The site on this RNA-binding protein from Bdellovibrio bacteriovorus posed a problem of mixed chemistry. Its helices presented methionine, leucine and valine side chains among charged and hydroxyl-bearing ones, so a partner had to cover hydrocarbon while accommodating polar groups.

The target sequence: MVGKGDGNDVVVIRRNGLGSQVQSGDSDKDPVDVRERVRFVLQEMLSCLVAEPSQTTVRVSVGSKTTLYEIDTVSADFGRIVGSKGRTIESMRCLVAAMCGSAGFRAVLQIKDEARFVRKT

The starting binder, a 94-residue minibinder: NEEEEKKKRDEERRRRRRRRRKAYLEQLIKALEFFRLIFKDIKKRRKKEGKDSKEREERRKAMRRSFKKVMKEIKKIFEDFFDGFKEEEREEQQ

The predicted pose of the binder on its target:
Amino acid sequence: MVGKGDGNDVVVIRRNGLGSQVQSGDSDKDPVDVRERVRFVLQEMLSCLVAEPSQTTVRVSVGSKTTLYEIDTVSADFGRIVGSKGRTIESMRCLVAAMCGSAGFRAVLQIKDEARFVRKT
Amino acid sequence: NEEEEKKKRDEERRRRRRRRRKAYLEQLIKALEFFRLIFKDIKKRRKKEGKDSKEREERRKAMRRSFKKVMKEIKKIFEDFFDGFKEEEREEQQ
Repeated sequence: MVGKGDGNDVVVIRRNGLGSQVQSGDSDKDPVDVRERVRFVLQEMLSCLVAEPSQTTVRVSVGSKTTLYEIDTVSADFGRIVGSKGRTIESMRCLVAAMCGSAGFRAVLQIKDEARFVRKT
Repeated sequence: NEEEEKKKRDEERRRRRRRRRKAYLEQLIKALEFFRLIFKDIKKRRKKEGKDSKEREERRKAMRRSFKKVMKEIKKIFEDFFDGFKEEEREEQQ
């Protein structure tokens, strides 16, 4: 059963590997540089989308295999970020995947505490 | 046979290079497409916002600055593709 509007199943990966710190060692590219460029792109786009740019930030969490980008925002801007039928946030997710994929790492984009906002609809 | 094994290695290397180039190009095309769609959506929303022409002009200027910043970063992320493509063309031309 495929639910099109069910975005609440997003898995967050936050832990480092067992007893290790995340180290870049196997990539032809410098993932740290690309990770920050992606964060900057997201922040810049969000600043254009939202009414309160000072209250919308992007946090980066680096896991052993996946980088997590979390959008922290306010309820007034949630709809602006998601867009009509979720098209805006889905476009951002695809953009992040394309940029990070070019550098050889996986990434997930999430809105922090998204379920809190979705319950009102 | 050494000649046959060398041919297989050369063919495998060419196939791997083509697959890598194709995948990288697809990622770039997707990134540019989604970048365009996101800014089109922002531009549409900006038309409805702004109390007077001064506010609308300032928002348009800010959006143009943001568009340029984002484009610059996307180009840097995909820079290896452009540099690698130029090098491969030079080698093939010789």

The binder met the site with two helices. Each design was compared with the template, meaning the best design so far. All structures and outcomes here were predicted by computation, and none was measured.

## Design 1

Lys30→Phe + Ile42→Pro + Ile77→Leu greatly reduced predicted binding. No reliable pose emerged, so the new contacts were unknown. Ile42, in the first helix, had rested against the target's Cys48 and Leu49. Proline, lacking a backbone NH, may have disrupted that helix, although the edits were not separated.

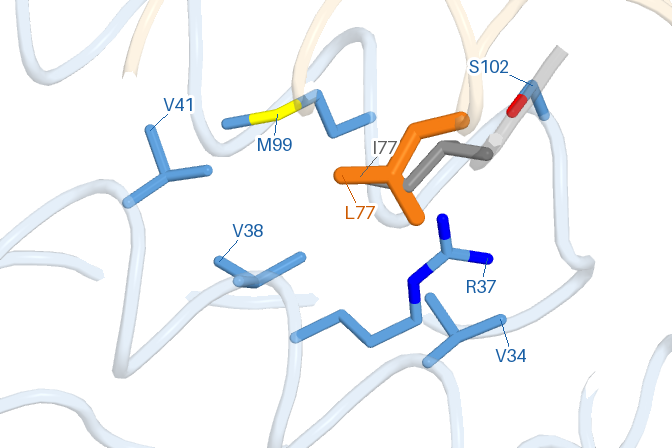
Ile77→Leu near target Val34, Arg37 and Met99, with the old side chain gray, the new one orange and target residues blue. Each close-up shows one of several predicted models, with close polar atoms joined by dashes; only those that persist from model to model count as bonds in the text.

## Design 2

With Glu49→Ile + Glu73→Gln, the modelled interface improved. Both edits surrendered salt bridges. Ile49 only grazed the target's Leu49 and Arg80, whereas Gln73, in the second helix, hydrogen-bonded to the target's Asp30 and Arg37 and still lay against Phe40 and Val41. An amide both donates and accepts hydrogen bonds, which may have suited these oppositely charged neighbours. The pair became part of the template.

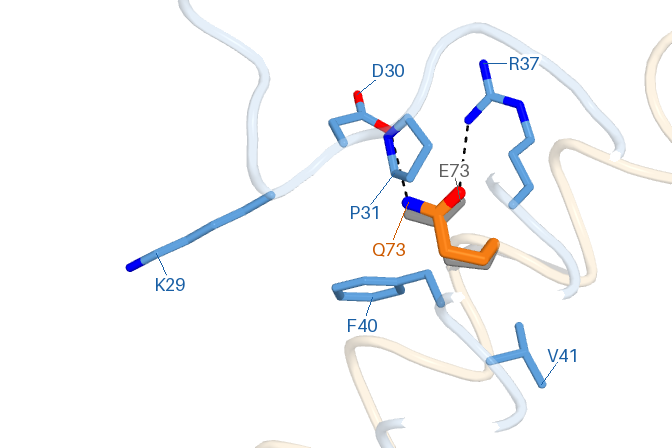
Glu73→Gln among target Asp30, Arg37, Phe40 and Val41.

## Design 3

Gln27→Asn + Ser66→Ala + Asp80→Met increased predicted affinity. Asn27 hydrogen-bonded to the target's Ser102, whose backbone glutamine had engaged, and Ala66 gave up a hydrogen bond to the target's Glu44. Met80 reached the target's Val34, where aspartate had made no lasting contact. Added nonpolar contact and alanine's preference for helices could both have helped. All three edits were carried forward.

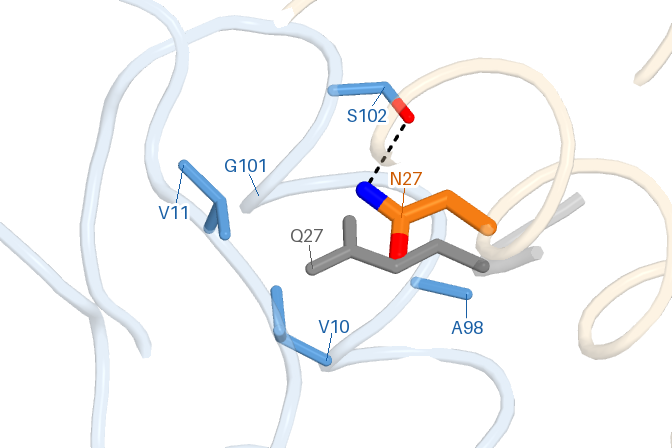
Gln27→Asn near target Ala98, Gly101 and Ser102, with the old binder laid onto the new pose.

## Design 4

Ile38→Thr + Lys69→Arg was predicted to destabilize the complex severely. From the first helix, Ile38 had fitted among the target's Met45, Ser91, Met92 and Leu95; threonine kept only Met45. Arg69 gained a salt bridge to the target's Glu44, which apparently could not offset the thinner hydrophobic packing. The template stood.

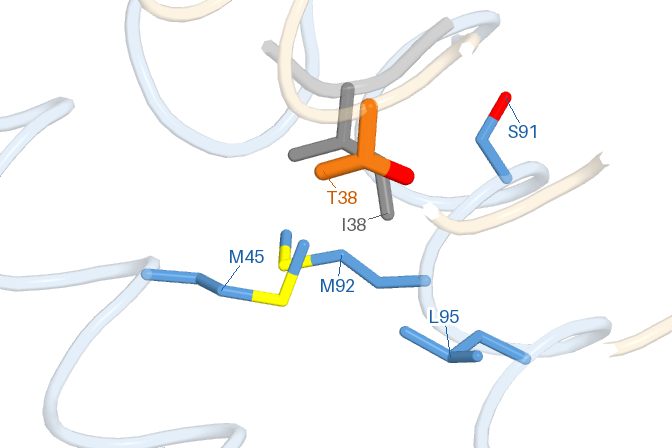
Ile38→Thr among target Met45, Ser91, Met92 and Leu95.

## Design 5

Predicted binding was reduced by Tyr24→Arg, and the edit was dropped. Tyrosine had merely brushed the target's Ile13. Arginine settled against the target's Ser102 as the pose shifted, and the binder's Asn27 lost its hydrogen bond there. The cost probably lay in this rearrangement.

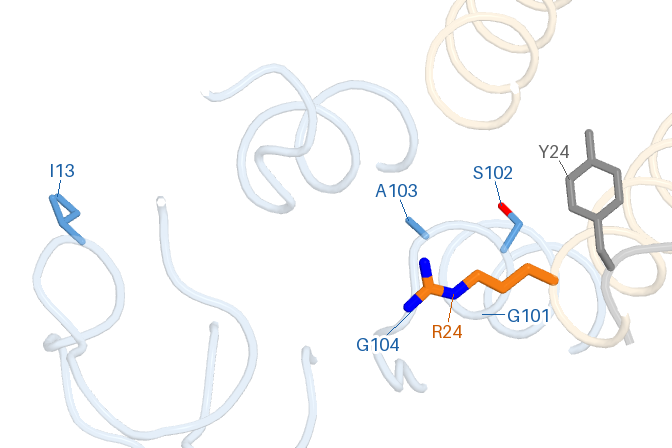
Tyr24→Arg near target Ile13 and Ser102.

## Design 6

After Phe34→Asp + Arg45→Gly, the modelled interface deteriorated sharply. Phe34 had covered the target's Ser91, Cys94 and Leu95, and Arg45 had hydrogen-bonded to the backbone of the target's Arg80. Neither replacement held a contact, and the binder moved. A charge facing hydrocarbon and a helix-weakening glycine were both plausible causes. Neither was kept.

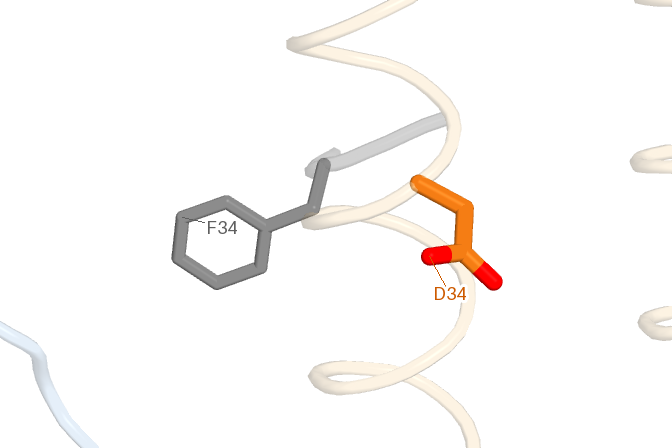
Phe34→Asp, with the old binder laid onto the new pose.

## Design 7

Phe81→Val was predicted to stabilize the complex. This second-helix position lost the target's Val34 but retained Ser102 and Ala103. The binder's Met80 gained contact with the target's Arg37, while Asn27 traded its hydrogen bond for packing. The smaller side chain may have let the helices seat better, though the contacts alone did not explain the gain. This became the template.

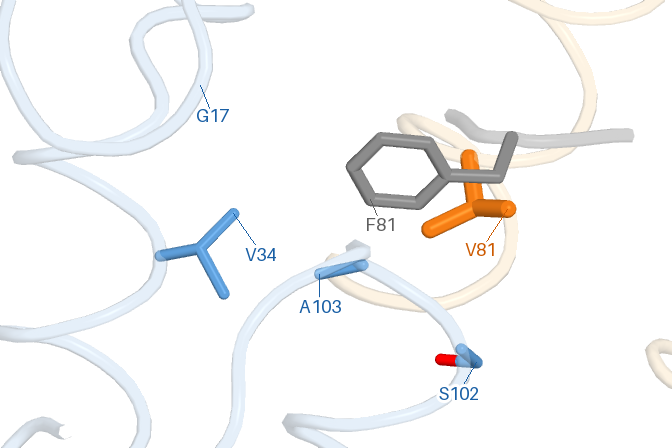
Phe81→Val near target Val34, Ser102 and Ala103.

## Design 8

Ala31→Val + Lys69→Phe + Glu91→Gln decreased predicted affinity. Lys69 had lain on the target's Phe40; phenylalanine instead met Arg37, Val38, Val41 and Met99 in a shifted pose. Val31 touched the target only lightly, and Gln91 had no steady partner. The binder's Asn27 and Phe34 lost contacts, suggesting that the added bulk displaced existing packing. The template was retained.

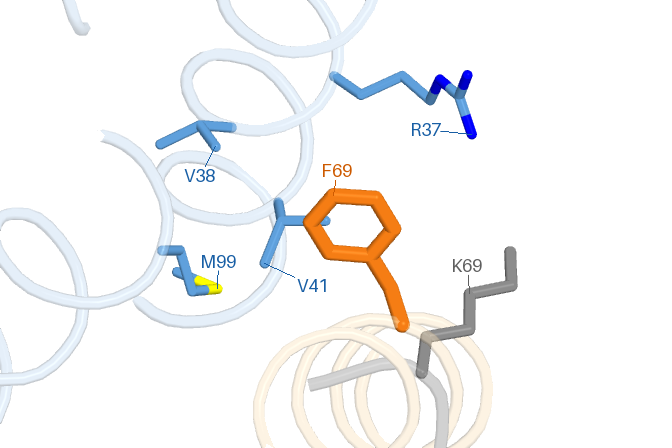
Lys69→Phe near target Arg37, Val38, Val41 and Met99, with the old binder laid onto the new pose.

## Design 9

Ile38→Thr + Asp41→Ile + Arg46→Met left predicted binding essentially unchanged. Thr38 lost the target's Met92 and Leu95 but hydrogen-bonded to Ser91. Ile41 replaced a hydrogen bond to the target's Thr88 with packing, and Met46 found the target's Cys48. Gains and losses along the first helix may have cancelled, and no edit was adopted.

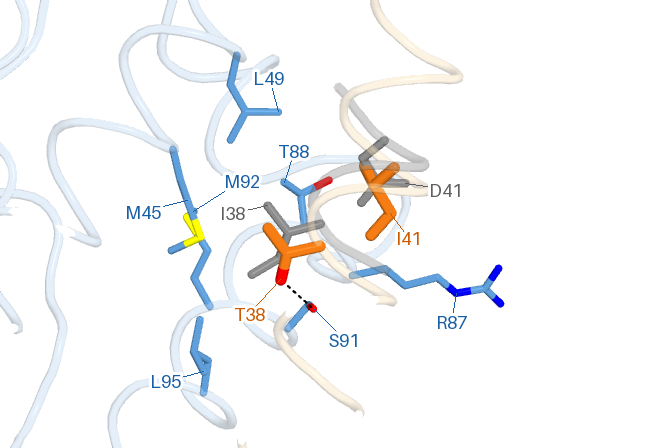
Ile38→Thr + Asp41→Ile near target Met45, Thr88, Ser91, Met92 and Leu95.

## Design 10

Ala66→Asn + Met80→Val + Glu91→Asp caused a large fall in predicted affinity and was discarded. Asn66 hydrogen-bonded to the target's Glu44, while Asp91 stayed out of contact. Val80 exchanged the target's Arg37 for Asp28 and Lys29, and the binder's Gln73 and Ile77 lost packing. Each replacement favored helix less than its predecessor, which may have unsettled the second helix.

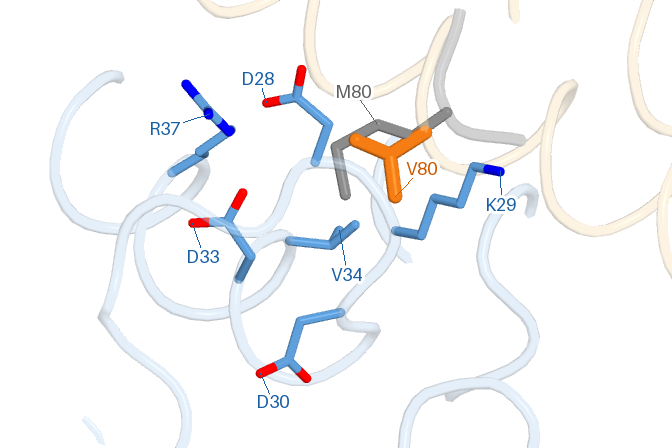
Met80→Val near target Asp28, Lys29, Val34 and Arg37.

## Design 11

Ile38→Thr alone reduced predicted binding, so isoleucine stayed. Threonine again kept the target's Met45 and hydrogen-bonded to Ser91, but lost Met92 and Leu95. A hydroxyl was apparently poor payment for that hydrophobic contact, implying that the accompanying edits had compensated in design 9.

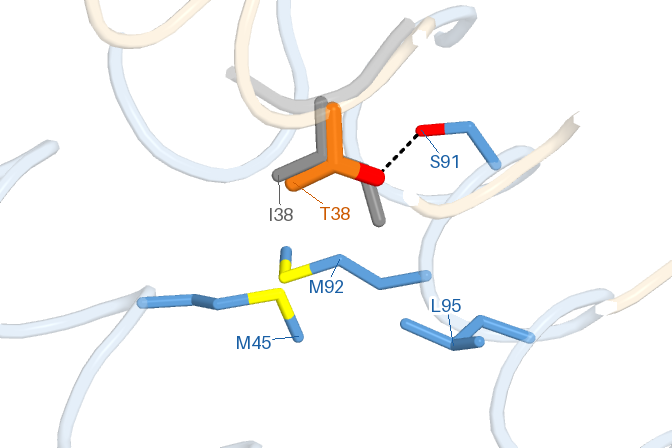
Ile38→Thr beside target Met45, Ser91, Met92 and Leu95.

## Design 12

With Asp41→Ile, predicted affinity held about level, as did the template's place. Packing on the target's Thr88 replaced the hydrogen bond; threonine, with both a methyl and a hydroxyl, can accept either partner. This pointed to Arg46→Met, perhaps together with Ile41, as the compensation in design 9, though it was never tested alone.

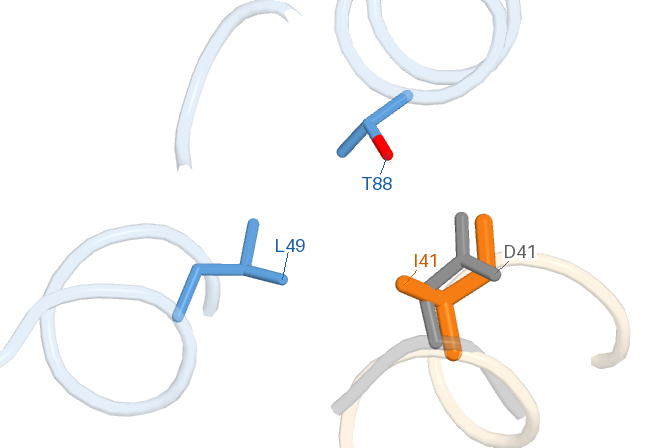
Asp41→Ile near target Leu49 and Thr88.

## Design 13

Phe34→Ala + Lys54→Glu made little difference to the modelled interface's standing, and neither edit was kept. Alanine lost the target's Ser91 but still touched Cys94 and Leu95. Binder position 54 had no steady contact with either charge. The aromatic ring therefore seemed dispensable.

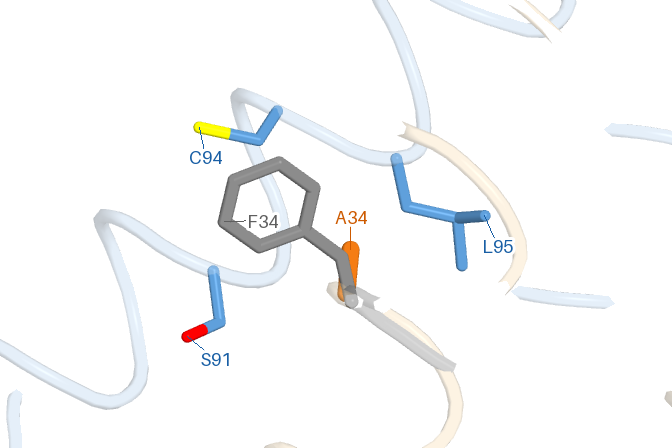
Phe34→Ala near target Ser91, Cys94 and Leu95.

## Design 14

The modelled interface deteriorated with Arg45→Met + Ile49→Gln + Ile77→Met. Methionine at binder position 45 still lay against the target's Arg80 but could not reproduce arginine's hydrogen bonds to that backbone and Thr88. Gln49 left the target's Ala51 for the Leu49 backbone, and Met77 left the target's Val34 and Arg37 for Met99. The pose shifted, perhaps because both helices lost anchors. The template remained.

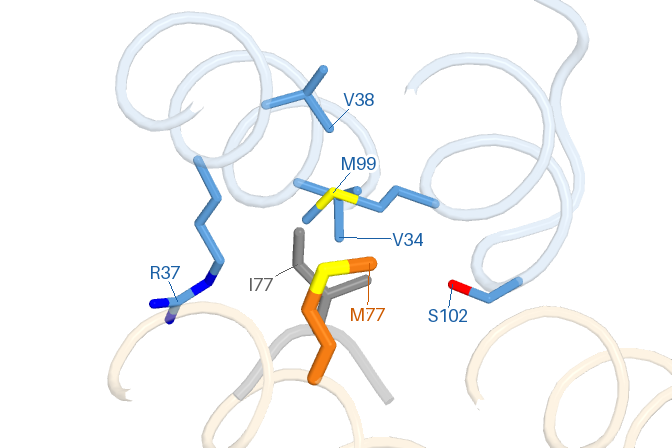
Ile77→Met near target Val34, Arg37 and Met99.

## Design 15

Predicted binding was about the same after Phe34→Gln, which was not adopted. Glutamine preserved packing on the target's Ser91, Cys94 and Leu95 and added a hydrogen bond to Ser91. As with alanine, a neutral, helix-friendly residue appeared sufficient here.

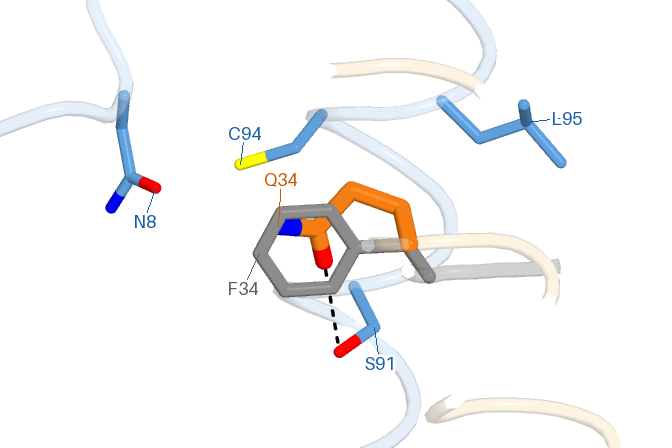
Phe34→Gln near target Ser91, Cys94 and Leu95.

## Design 16

Arg16→Phe + Ile74→Leu + Glu88→Asp was predicted to destabilize the complex and was set aside. Phe16 gained the target's Gly17, and Asp88 lost a faint contact with the target's Arg15. Leu74 pressed more closely on the target's Met99, but the binder's Phe78 lost that same partner, suggesting that the two competed for it.

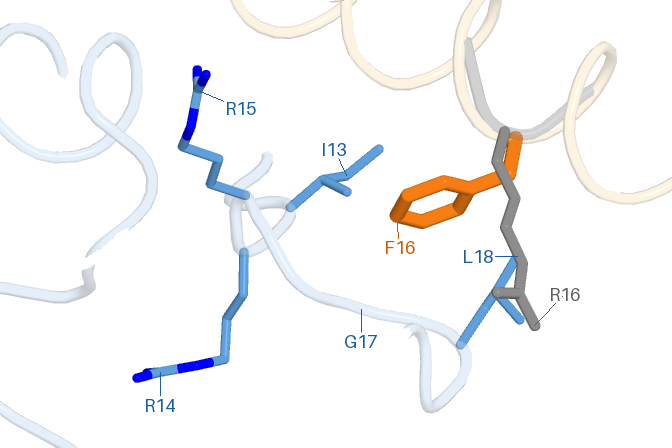
Arg16→Phe near target Arg15, Gly17 and Leu18, with the old binder laid onto the new pose.

## What the predictions favored

Design 7 was the best overall, with a confidently modelled interface and predicted binding far above that of the start. It carried Gln27→Asn + Glu49→Ile + Ser66→Ala + Glu73→Gln + Asp80→Met + Phe81→Val.

Its sequence: NEEEEKKKRDEERRRRRRRRRKAYLENLIKALEFFRLIFKDIKKRRKKIGKDSKEREERRKAMRRAFKKVMKQIKKIFEMVFDGFKEEEREEQQ

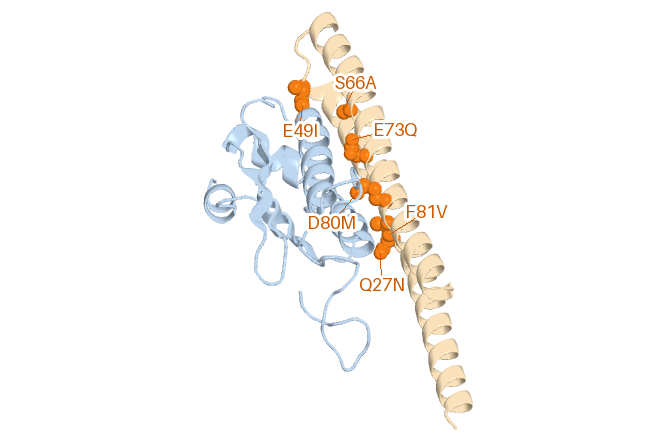
The final complex, with the target pale blue, the binder pale orange and side chains that differ from the start as orange spheres.

The predictions favored a hydrophobic centre, with binder Ile38 among the target's Met45, Met92 and Leu95, supported by binder Phe39, Ile42 and Val70 around that Met45. Further along, binder Ile77 and Met80 covered the target's Val34, and Phe78 its Met99. Binder position 81 did better with compact valine than with phenylalanine.

At the polar margins, the favored design used binder Arg45 to donate hydrogen bonds to the target's Arg80 backbone and Thr88, and neutral Gln73 beside the target's Arg37, although neither was tested singly. Binder position 34 tolerated phenylalanine, alanine or glutamine, and position 41 aspartate or isoleucine.

The clearest edits to avoid were threonine at binder position 38 and arginine at 24. Combined edits also argued, less directly, against proline or glycine in the contacting helices, aspartate at 34, and new bulk or salt bridges gained at the expense of established packing.